# Editing a minibinder against a Pseudomonas polysaccharide lyase

Target, a Pseudomonas polysaccharide lyase (possibly one domain of it): MTDIKDFEPDESELHATTGEMVGLAIPMRQGLALHFESTFLYRSAIHVYASMEGPEPAILSKVEFTLAEANLPSGTYTLPSDKIKNVLYAIWWRGDGASKTYYAKSGQFVLINRWSELYLAGNFKFETDAVDNTAYSVTINKFELRGDY

Starting binder: GYDFYRVQLPSYNDRADVPPGVLVIIAFRRDDDGRWSMRVYEEPAPPDADADDALAAVARFKARHP

Predicted complex (target, then binder):
Amino acid sequence: MTDIKDFEPDESELHATTGEMVGLAIPMRQGLALHFESTFLYRSAIHVYASMEGPEPAILSKVEFTLAEANLPSGTYTLPSDKIKNVLYAIWWRGDGASKTYYAKSGQFVLINRWSELYLAGNFKFETDAVDNTAYSVTINKFELRGDY
Amino acid sequence: GYDFYRVQLPSYNDRADVPPGVLVIIAFRRDDDGRWSMRVYEEPAPPDADADDALAAVARFKARHP
Repeated sequence: MTDIKDFEPDESELHATTGEMVGLAIPMRQGLALHFESTFLYRSAIHVYASMEGPEPAILSKVEFTLAEANLPSGTYTLPSDKIKNVLYAIWWRGDGASKTYYAKSGQFVLINRWSELYLAGNFKFETDAVDNTAYSVTINKFELRGDY
Repeated sequence: GYDFYRVQLPSYNDRADVPPGVLVIIAFRRDDDGRWSMRVYEEPAPPDADADDALAAVARFKARHP
């Protein structure tokens, strides 16, 4: 059982922010790649949540990650990492009763963090384990959050 | 402009009638009546085009269709 609230940020902790996150999710066996361009972008000091409607036939898709600490240094991190946790791609296909979440099993995360300005940016790429015989290679070639929260 | 995109990379062109070195962009827009409409666009790309090549192709497509 899954409802739409699984794709909603927890508003008591996350705040809408400005910026962008752009990427591509490529199924590792066959199928069309799914372009990702966030239309909803939320953050806290450590958590980033980005989502969009679609792309059809998916209803919703999202990308999330969590920093271990708000002042995590800028740099390149090998995924999975105890410093950048829960890097994931999720998608809810039309007609499915539940969304599917794909956690990073390998990859690289390039972080730019100017904590005093609440500024986060960078790029990351990861490969996931299979869920229901599908795995993804996800490339976020650009993200930038210009937070005021 | 368009609301979202799907992409077929050249390495996924397994049909005999699709030439190698073609990246396919499928662009979707919601019509005034609430239905999805789409346009298929072919872009030259190397046969080994990767995600970065595909993202660049979508960005160029978006610039031509604001």

All structures and binding outcomes here were computed, not measured.

## Trial 1: Leu9Thr + Leu55Met + Lys62Arg

The binder's loop residue Leu9 rested against target Ile26. On its helix, Leu55 covered target Gly23, Leu24 and Asn141, and Lys62 formed a salt bridge with target Glu37. The predicted outcome was a steep decline in binding. The variant could not be placed reliably on the target, and no one edit could be blamed.

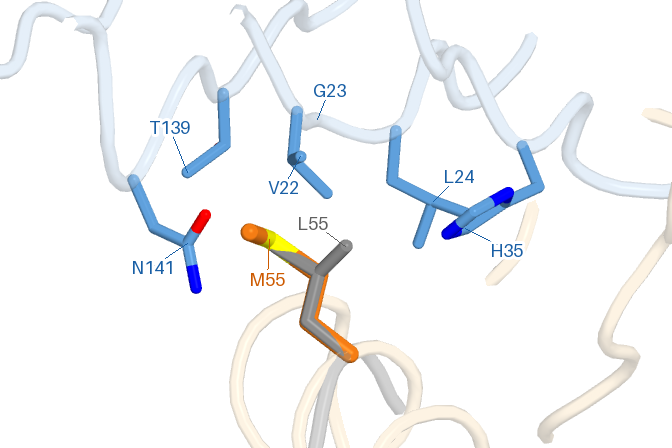
Leu55Met overlaid on the earlier pose near target Gly23, Leu24 and Asn141, with the old side chain gray, the new one orange and target residues blue. Each close-up shows one of several predicted models, with close polar atoms joined by dashes; some don't hold up in repeat predictions, and the text doesn't count them.

## Trial 2: Phe4His + Ile26Val + Leu55Val

Phe4, on the binder's first strand, lay against target Gly54, Pro55 and Glu56. Binder Ile26, on the second strand, grazed target Leu32, and Leu55 covered the patch around target Gly23. Predicted binding was preserved, and the baseline (the best design so far) stayed unchanged. His4 hydrogen-bonded to the backbone of target Glu53, while Val55 met target Val22, Gly23 and Asn141. Binder Ala51 and Ala54 picked up target Leu24, perhaps compensating for the shorter valine.

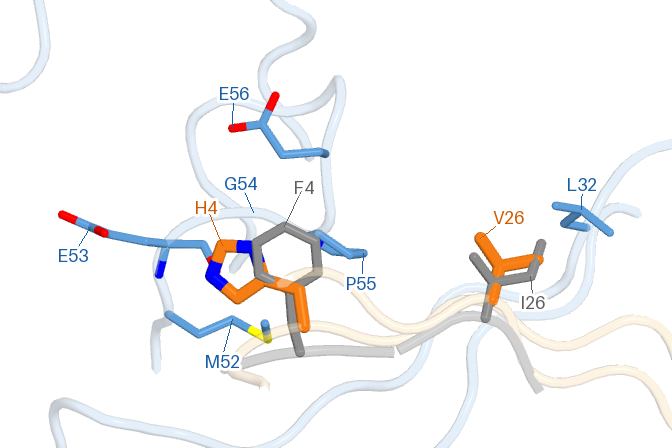
Phe4His + Ile26Val, with target Leu32, Glu53 and Pro55.

## Trial 3: Phe4Asn

This edit changed only the ring lying on the target's Gly54–Glu56 loop. Modeling suggested that the binder gained affinity, and the variant became the baseline. Asn4 kept contact with target Pro55 and hydrogen-bonded to the backbone of target Glu56. A small amide probably suited the loop's exposed backbone better than a ring with no polar group.

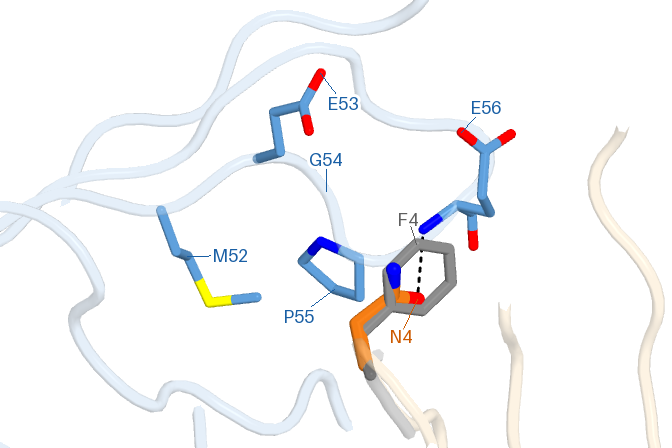
Phe4Asn beside target Gly54, Pro55 and Glu56.

## Trial 4: Asp52Phe

Asp52, on the binder's helix, lightly brushed target Thr139 and Asn141. The model put affinity far lower than before. No dependable complex emerged; the bulky ring may have crowded this polar edge.

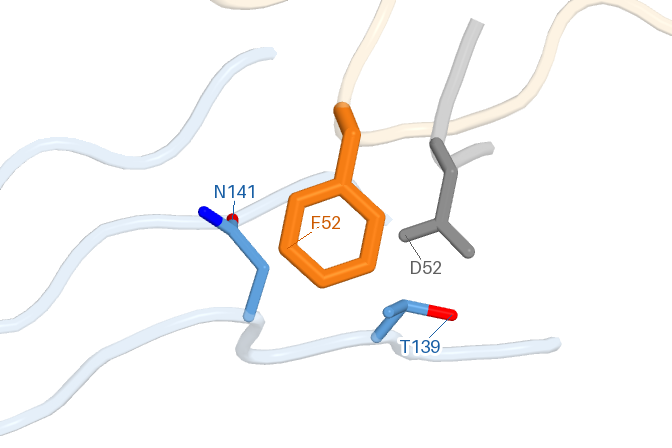
Asp52Phe beside target Thr139 and Asn141.

## Trial 5: Asn4Ile + Tyr12Leu + Leu55Met + Lys62Gln

Binder Asn4 and loop residue Tyr12 hydrogen-bonded to the target backbone at Glu56 and Pro27, respectively, and Tyr12 also touched target Ile26 and Gln30. Leu55 covered target Leu24, and Lys62 paired with target Glu37. The edits greatly weakened predicted binding. The pose was unresolved, plausibly because side-chain hydrogen bonding and a charge pair were removed together.

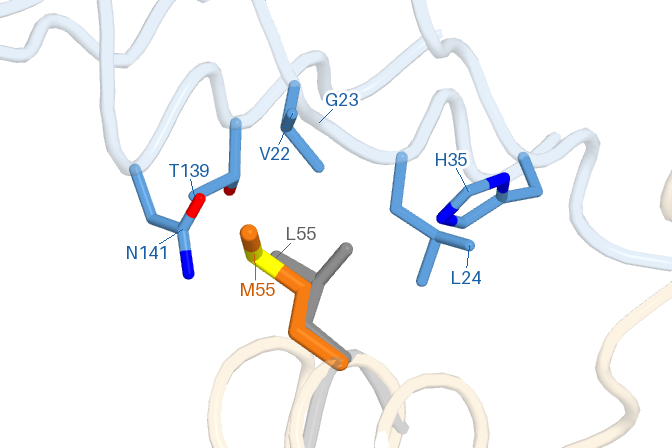
Leu55Met overlaid on the earlier pose near target Gly23, Leu24 and Asn141.

## Trial 6: Arg6Gln + Leu9Tyr + Arg30Asp

Arg6, on the binder's first strand, lay along target Leu32 and Leu34 and hydrogen-bonded to the Glu56 backbone. Leu9 met target Ile26, and Arg30, on the second strand, formed a salt bridge with target Glu53. This binder was predicted to stick less well than the baseline. Gln6 kept the hydrogen bond, but Tyr9 only skimmed the target, Asp30 lost the bridge, and binder Ala51 left target Thr139. An acid near Glu53 was probably unfavorable, though it was not tested alone.

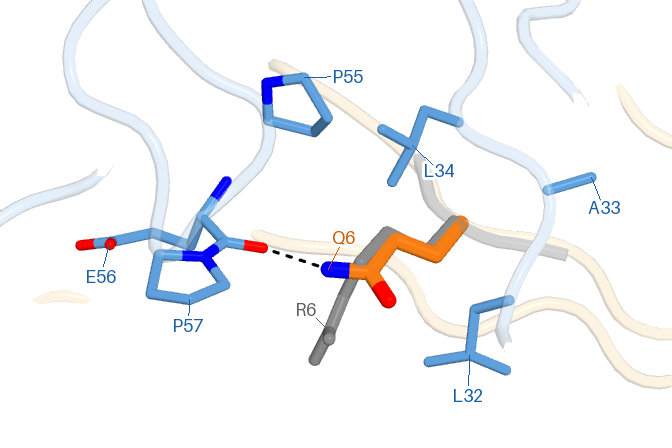
Arg6Gln among target Leu32, Leu34 and Glu56.

## Trial 7: Tyr5His

Binder Tyr5 paired with target His35 backbone to backbone, as neighboring β-strands do, and also leaned against it. The computed result was a decline in binding. His5 kept both interactions, so the contacts did not explain the loss. The larger tyrosine ring may have covered His35 better.

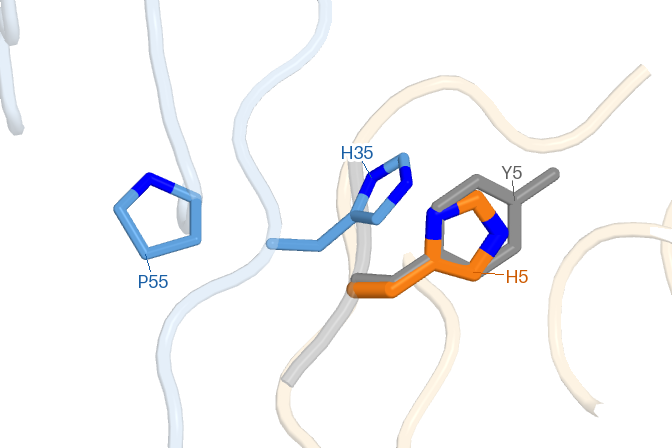
Tyr5His beside target His35 and Pro55.

## Trial 8: Tyr5Asp + Val58Phe + Lys62Arg

Binder Tyr5 and the helix's Val58 both touched target His35, while Lys62 paired with target Glu37. Predicted binding was severely impaired. No trustworthy pose was found. Removing one ring beside His35 while adding another from the helix may have spoiled the fit.

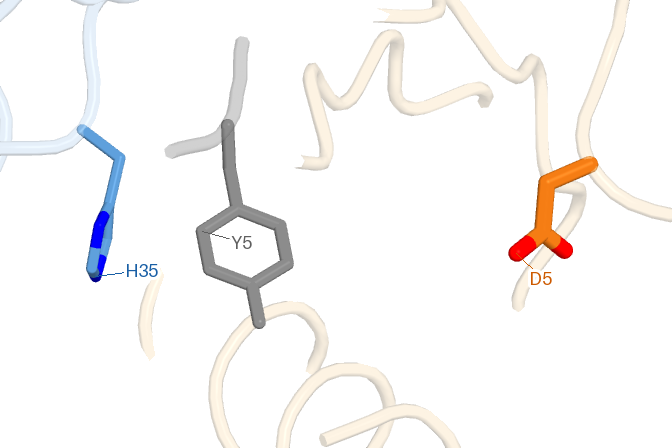
Tyr5Asp overlaid on the earlier pose beside target His35.

## Trial 9: Asn4Asp + Val7Ala + Asp52Gln + Val58Tyr

Binder Asn4 bonded to the target's Glu56 backbone, and Val7 paired its backbone with target Ala33. Asp52 brushed target Thr139 and Asn141, and Val58 touched target His35. Modeling suggested a large loss of affinity. The binder's placement was uncertain. Possible causes included an acid near the target's glutamates, alanine's weaker preference for strands, and crowding by Tyr58.

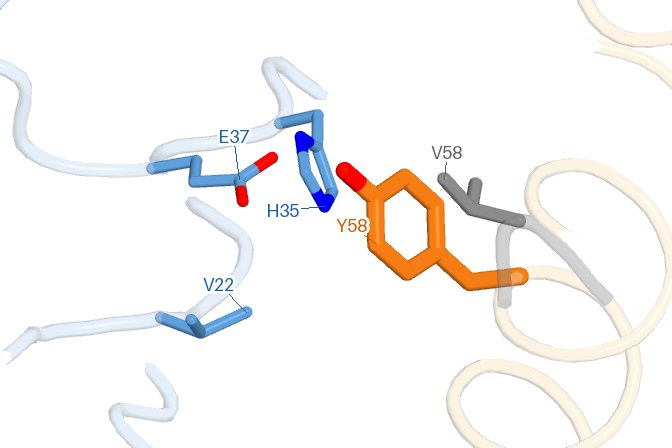
Val58Tyr overlaid on the earlier pose near target Val22, His35 and Glu37.

## Trial 10: Asn4Lys + Gln8Leu + Phe28Val

Binder Asn4 and second-strand Phe28 both contacted target Glu56, while Gln8 lay against target Leu32. The model left affinity lower than before. Leu8 kept its contact, but Lys4 shifted toward target Met52 and Glu53 without the hydrogen bond, and Val28 lost touch. Binder Arg30 and Trp36 also lost their bonds to target Glu53 and Glu56, suggesting that the hold on this acidic loop had loosened.

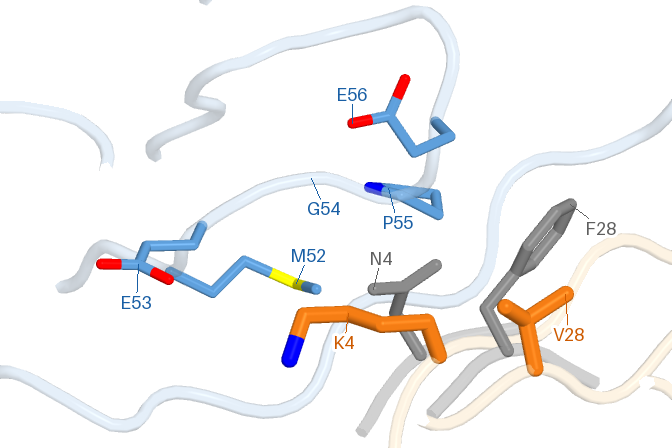
Asn4Lys + Phe28Val along target Met52 to Glu56.

## Trial 11: Tyr5Met + Leu9Thr + Ala51Tyr

Binder Tyr5 touched target His35, Leu9 met target Ile26, and the helix's Ala51 sat against target Thr139. These edits sharply weakened computed binding. Without a credible pose, lost nonpolar cover at binder positions 5 and 9 could not be distinguished from crowding at 51.

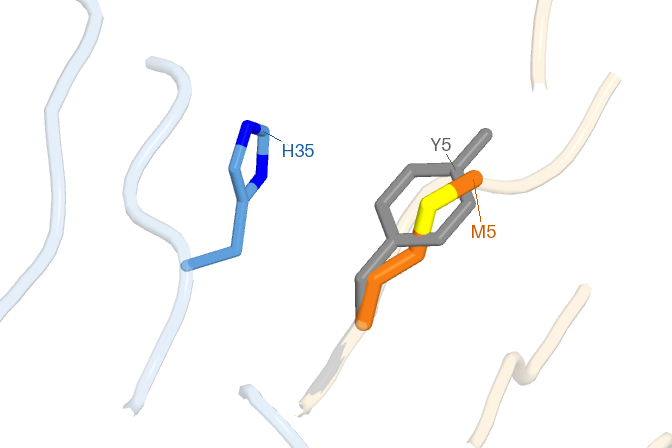
Tyr5Met overlaid on the earlier pose beside target His35.

## Trial 12: Leu55Ser

Binder Leu55 covered target Gly23, Leu24 and Asn141. The serine variant was predicted to stick far less well than the baseline. It had no well-defined pose. Since valine had been tolerated in trial 2, this shallow patch probably needed nonpolar bulk that serine lacked.

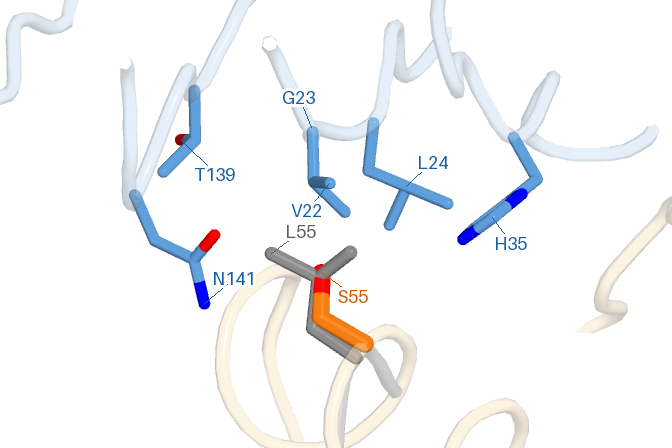
Leu55Ser overlaid on the earlier pose near target Gly23, Leu24 and Asn141.

## Trial 13: Asn13Phe + Arg15Asp + Phe28His

The binder's loop residues Asn13 and Arg15 had no consistent target contact, while Phe28 lay against target Glu56. The predicted outcome was an improvement, and all three edits entered the baseline. Phe13 and Asp15 stayed clear of the target, and His28 kept the Glu56 contact. Binder Arg6 now reached target Pro57, and binder Ile26 settled against target Leu32. A polar ring may have suited the glutamate better, but no edit was isolated.

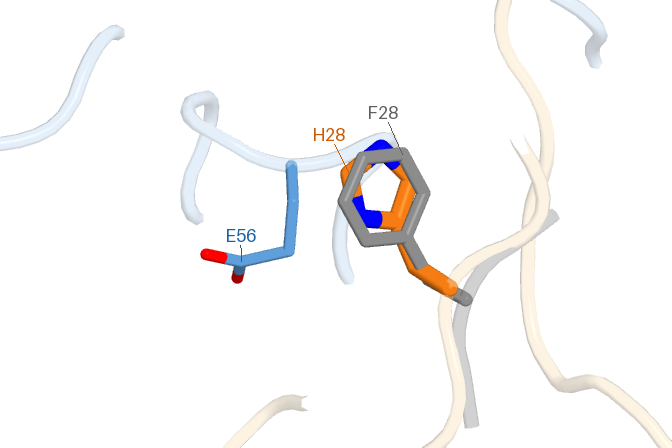
Phe28His beside target Glu56.

## Trial 14: Asp14Pro

Asp14, in the binder's loop, grazed target Gln30. Predicted binding was about the same, and the edit was not kept. Pro14 made no lasting contact, suggesting that the aspartate's light touch had contributed little.

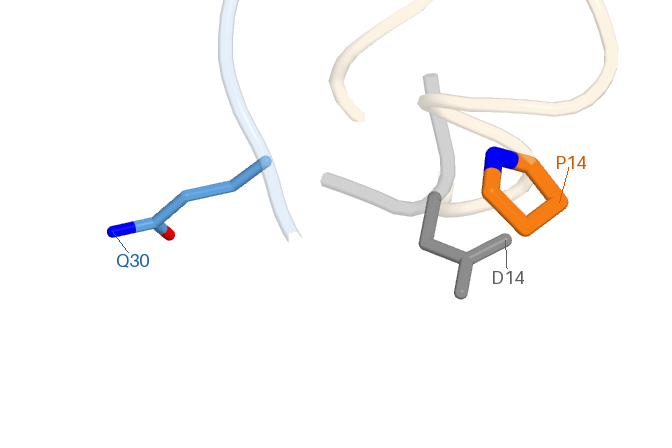
Asp14Pro near target Gln30.

## Trial 15: Arg6Gln + Leu9Met + Arg30Phe + Ala54Ile

Binder Arg6 spanned target Leu32, Leu34 and Pro55 to Pro57. Leu9 met target Ile26, Arg30 paired with target Glu53, and the helix's Ala54 skimmed target Leu24. Modeling suggested that the binder lost affinity. Met9 added target Ala33 and Ile54 pressed against Leu24, but Gln6 touched less and Phe30 made no contact. As in trial 6, the lost salt bridge was a plausible cause, though Arg6Gln was also common to both.

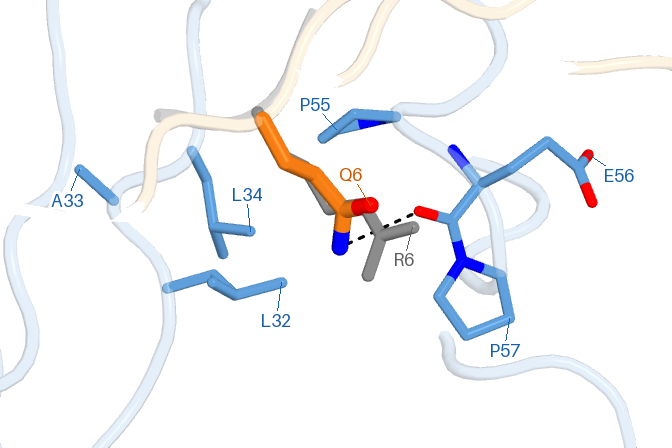
Arg6Gln among target Leu32, Leu34 and Glu56.

## Trial 16: Arg6Glu + Ala51Gly + Leu55Tyr + Lys62Arg

Binder Arg6 bonded to the target's Glu56 backbone. Along the helix, Ala51, Leu55 and Lys62 met target Thr139, Leu24 and Glu37, respectively. The model put affinity much lower than before. No convincing complex formed. Glu6 may have repelled Glu56, glycine may have loosened the helix, or Tyr55 may have been too large.

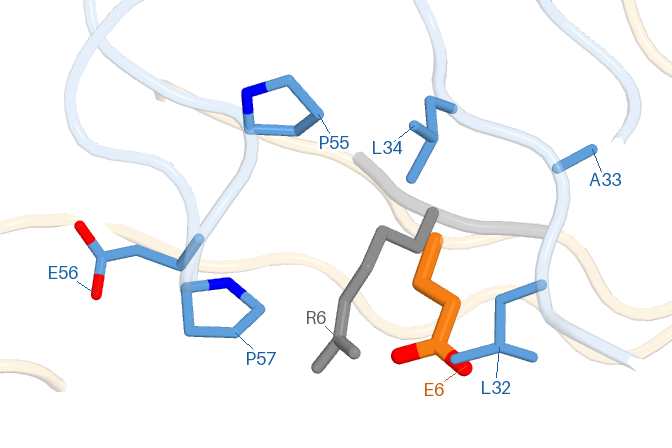
Arg6Glu overlaid on the earlier pose near target Leu32, Leu34 and Glu56.

## Trial 17: Leu9Gln + Asp14Asn + Ala51Ile

Binder Leu9 met target Ile26, Asp14 grazed target Gln30, and Ala51 sat against target Thr139. The edits greatly weakened predicted binding. The pose could not be determined. Position 14 had tolerated proline, so a polar residue against Ile26 or extra bulk against Thr139 seemed the likelier cause.

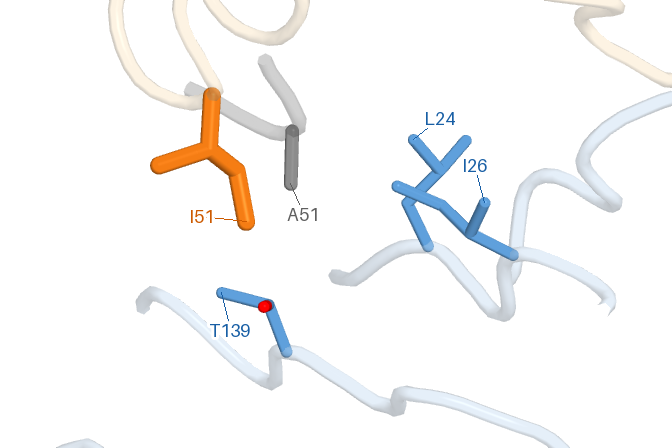
Ala51Ile overlaid on the earlier pose near target Leu24, Ile26 and Thr139.

## Trial 18: Arg6Asn + Val7Thr + Leu55His + Lys62His

Binder Arg6 lay across target Leu32 and Leu34, and Val7 paired with target Ala33. Leu55 covered target Leu24, and Lys62 bridged to target Glu37. This binder was expected to stick far less well than the baseline. No reliable pose resulted. The histidines may have cost the helix both its nonpolar anchor and its charge pair.

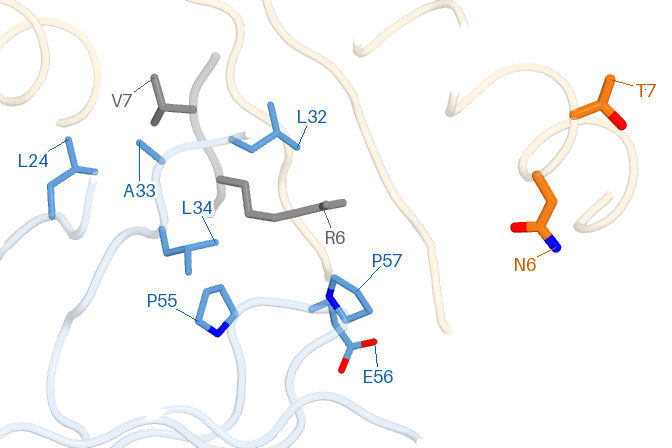
Arg6Asn + Val7Thr overlaid on the earlier pose along target Leu32, Ala33 and Leu34.

## Trial 19: Arg6Gly + Gln8Glu + Asp14Pro + Val18Ile

Binder Arg6 stretched from target Leu32 to the Glu56 loop, and Gln8 also touched Leu32. Asp14 grazed target Gln30, while loop residue Val18 had no regular contact. The computed outcome was an improvement, and all four edits were kept. Gly6 and Glu8 only brushed the target, Ile18 stayed clear, and binder Ile26 left Leu32. However, binder Phe13, Pro14 and Asp15 now engaged target Gln30, with Phe13 also reaching Gly31 and Leu32, and Asp15 forming hydrogen bonds. Removing the long arginine may have let this loop settle closer. Asp14Pro alone had changed little, so the gain presumably needed at least one other edit.

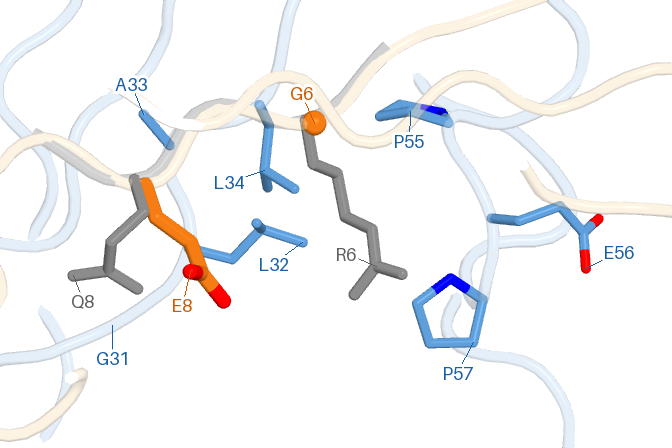
Arg6Gly + Gln8Glu near target Gly31, Leu32 and Ala33.

## The final design and what the target wants

Trial 19 gave the best design, predicted to bind far better than the start and with a confidently modeled interface. It carried Phe4Asn + Arg6Gly + Gln8Glu + Asn13Phe + Asp14Pro + Arg15Asp + Val18Ile + Phe28His.

Final binder: GYDNYGVELPSYFPDADIPPGVLVIIAHRRDDDGRWSMRVYEEPAPPDADADDALAAVARFKARHP

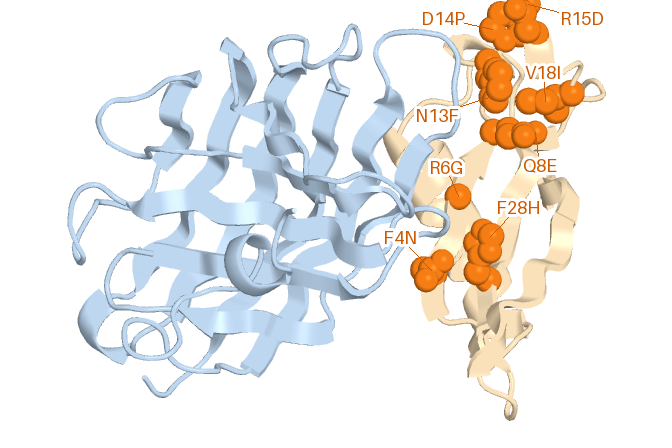
The final complex, with the target pale blue, the binder pale orange and side chains that differ from the start as orange spheres.

The predictions favored a binder strand pairing with target Ala33 and His35 through Val7 and Tyr5, with tyrosine preferred over histidine. Binder Leu9 and Tyr12 supplied nonpolar cover for target Ile26, and the Phe13–Pro14–Asp15 loop engaged target Gln30. Position 6 did not need a long side chain in the final design.

At the target's acidic Glu53–Glu56 loop, the predictions favored a small neutral amide at binder position 4, alongside His28, the hydrogen-bonding Trp36 and the positively charged Arg30. On the helix, they favored leucine or perhaps valine at 55, over target Gly23 and Leu24. The best design also retained small Ala51 and Val58, and Lys62 opposite target Glu37.

The clearest things to avoid were serine at binder position 55 and phenylalanine at 52, each predicted to be very damaging alone. Enlarging 51 or 58, making 9 polar, and replacing Arg30 or Lys62 also accompanied predicted losses, but only in combinations, so those cautions were less certain.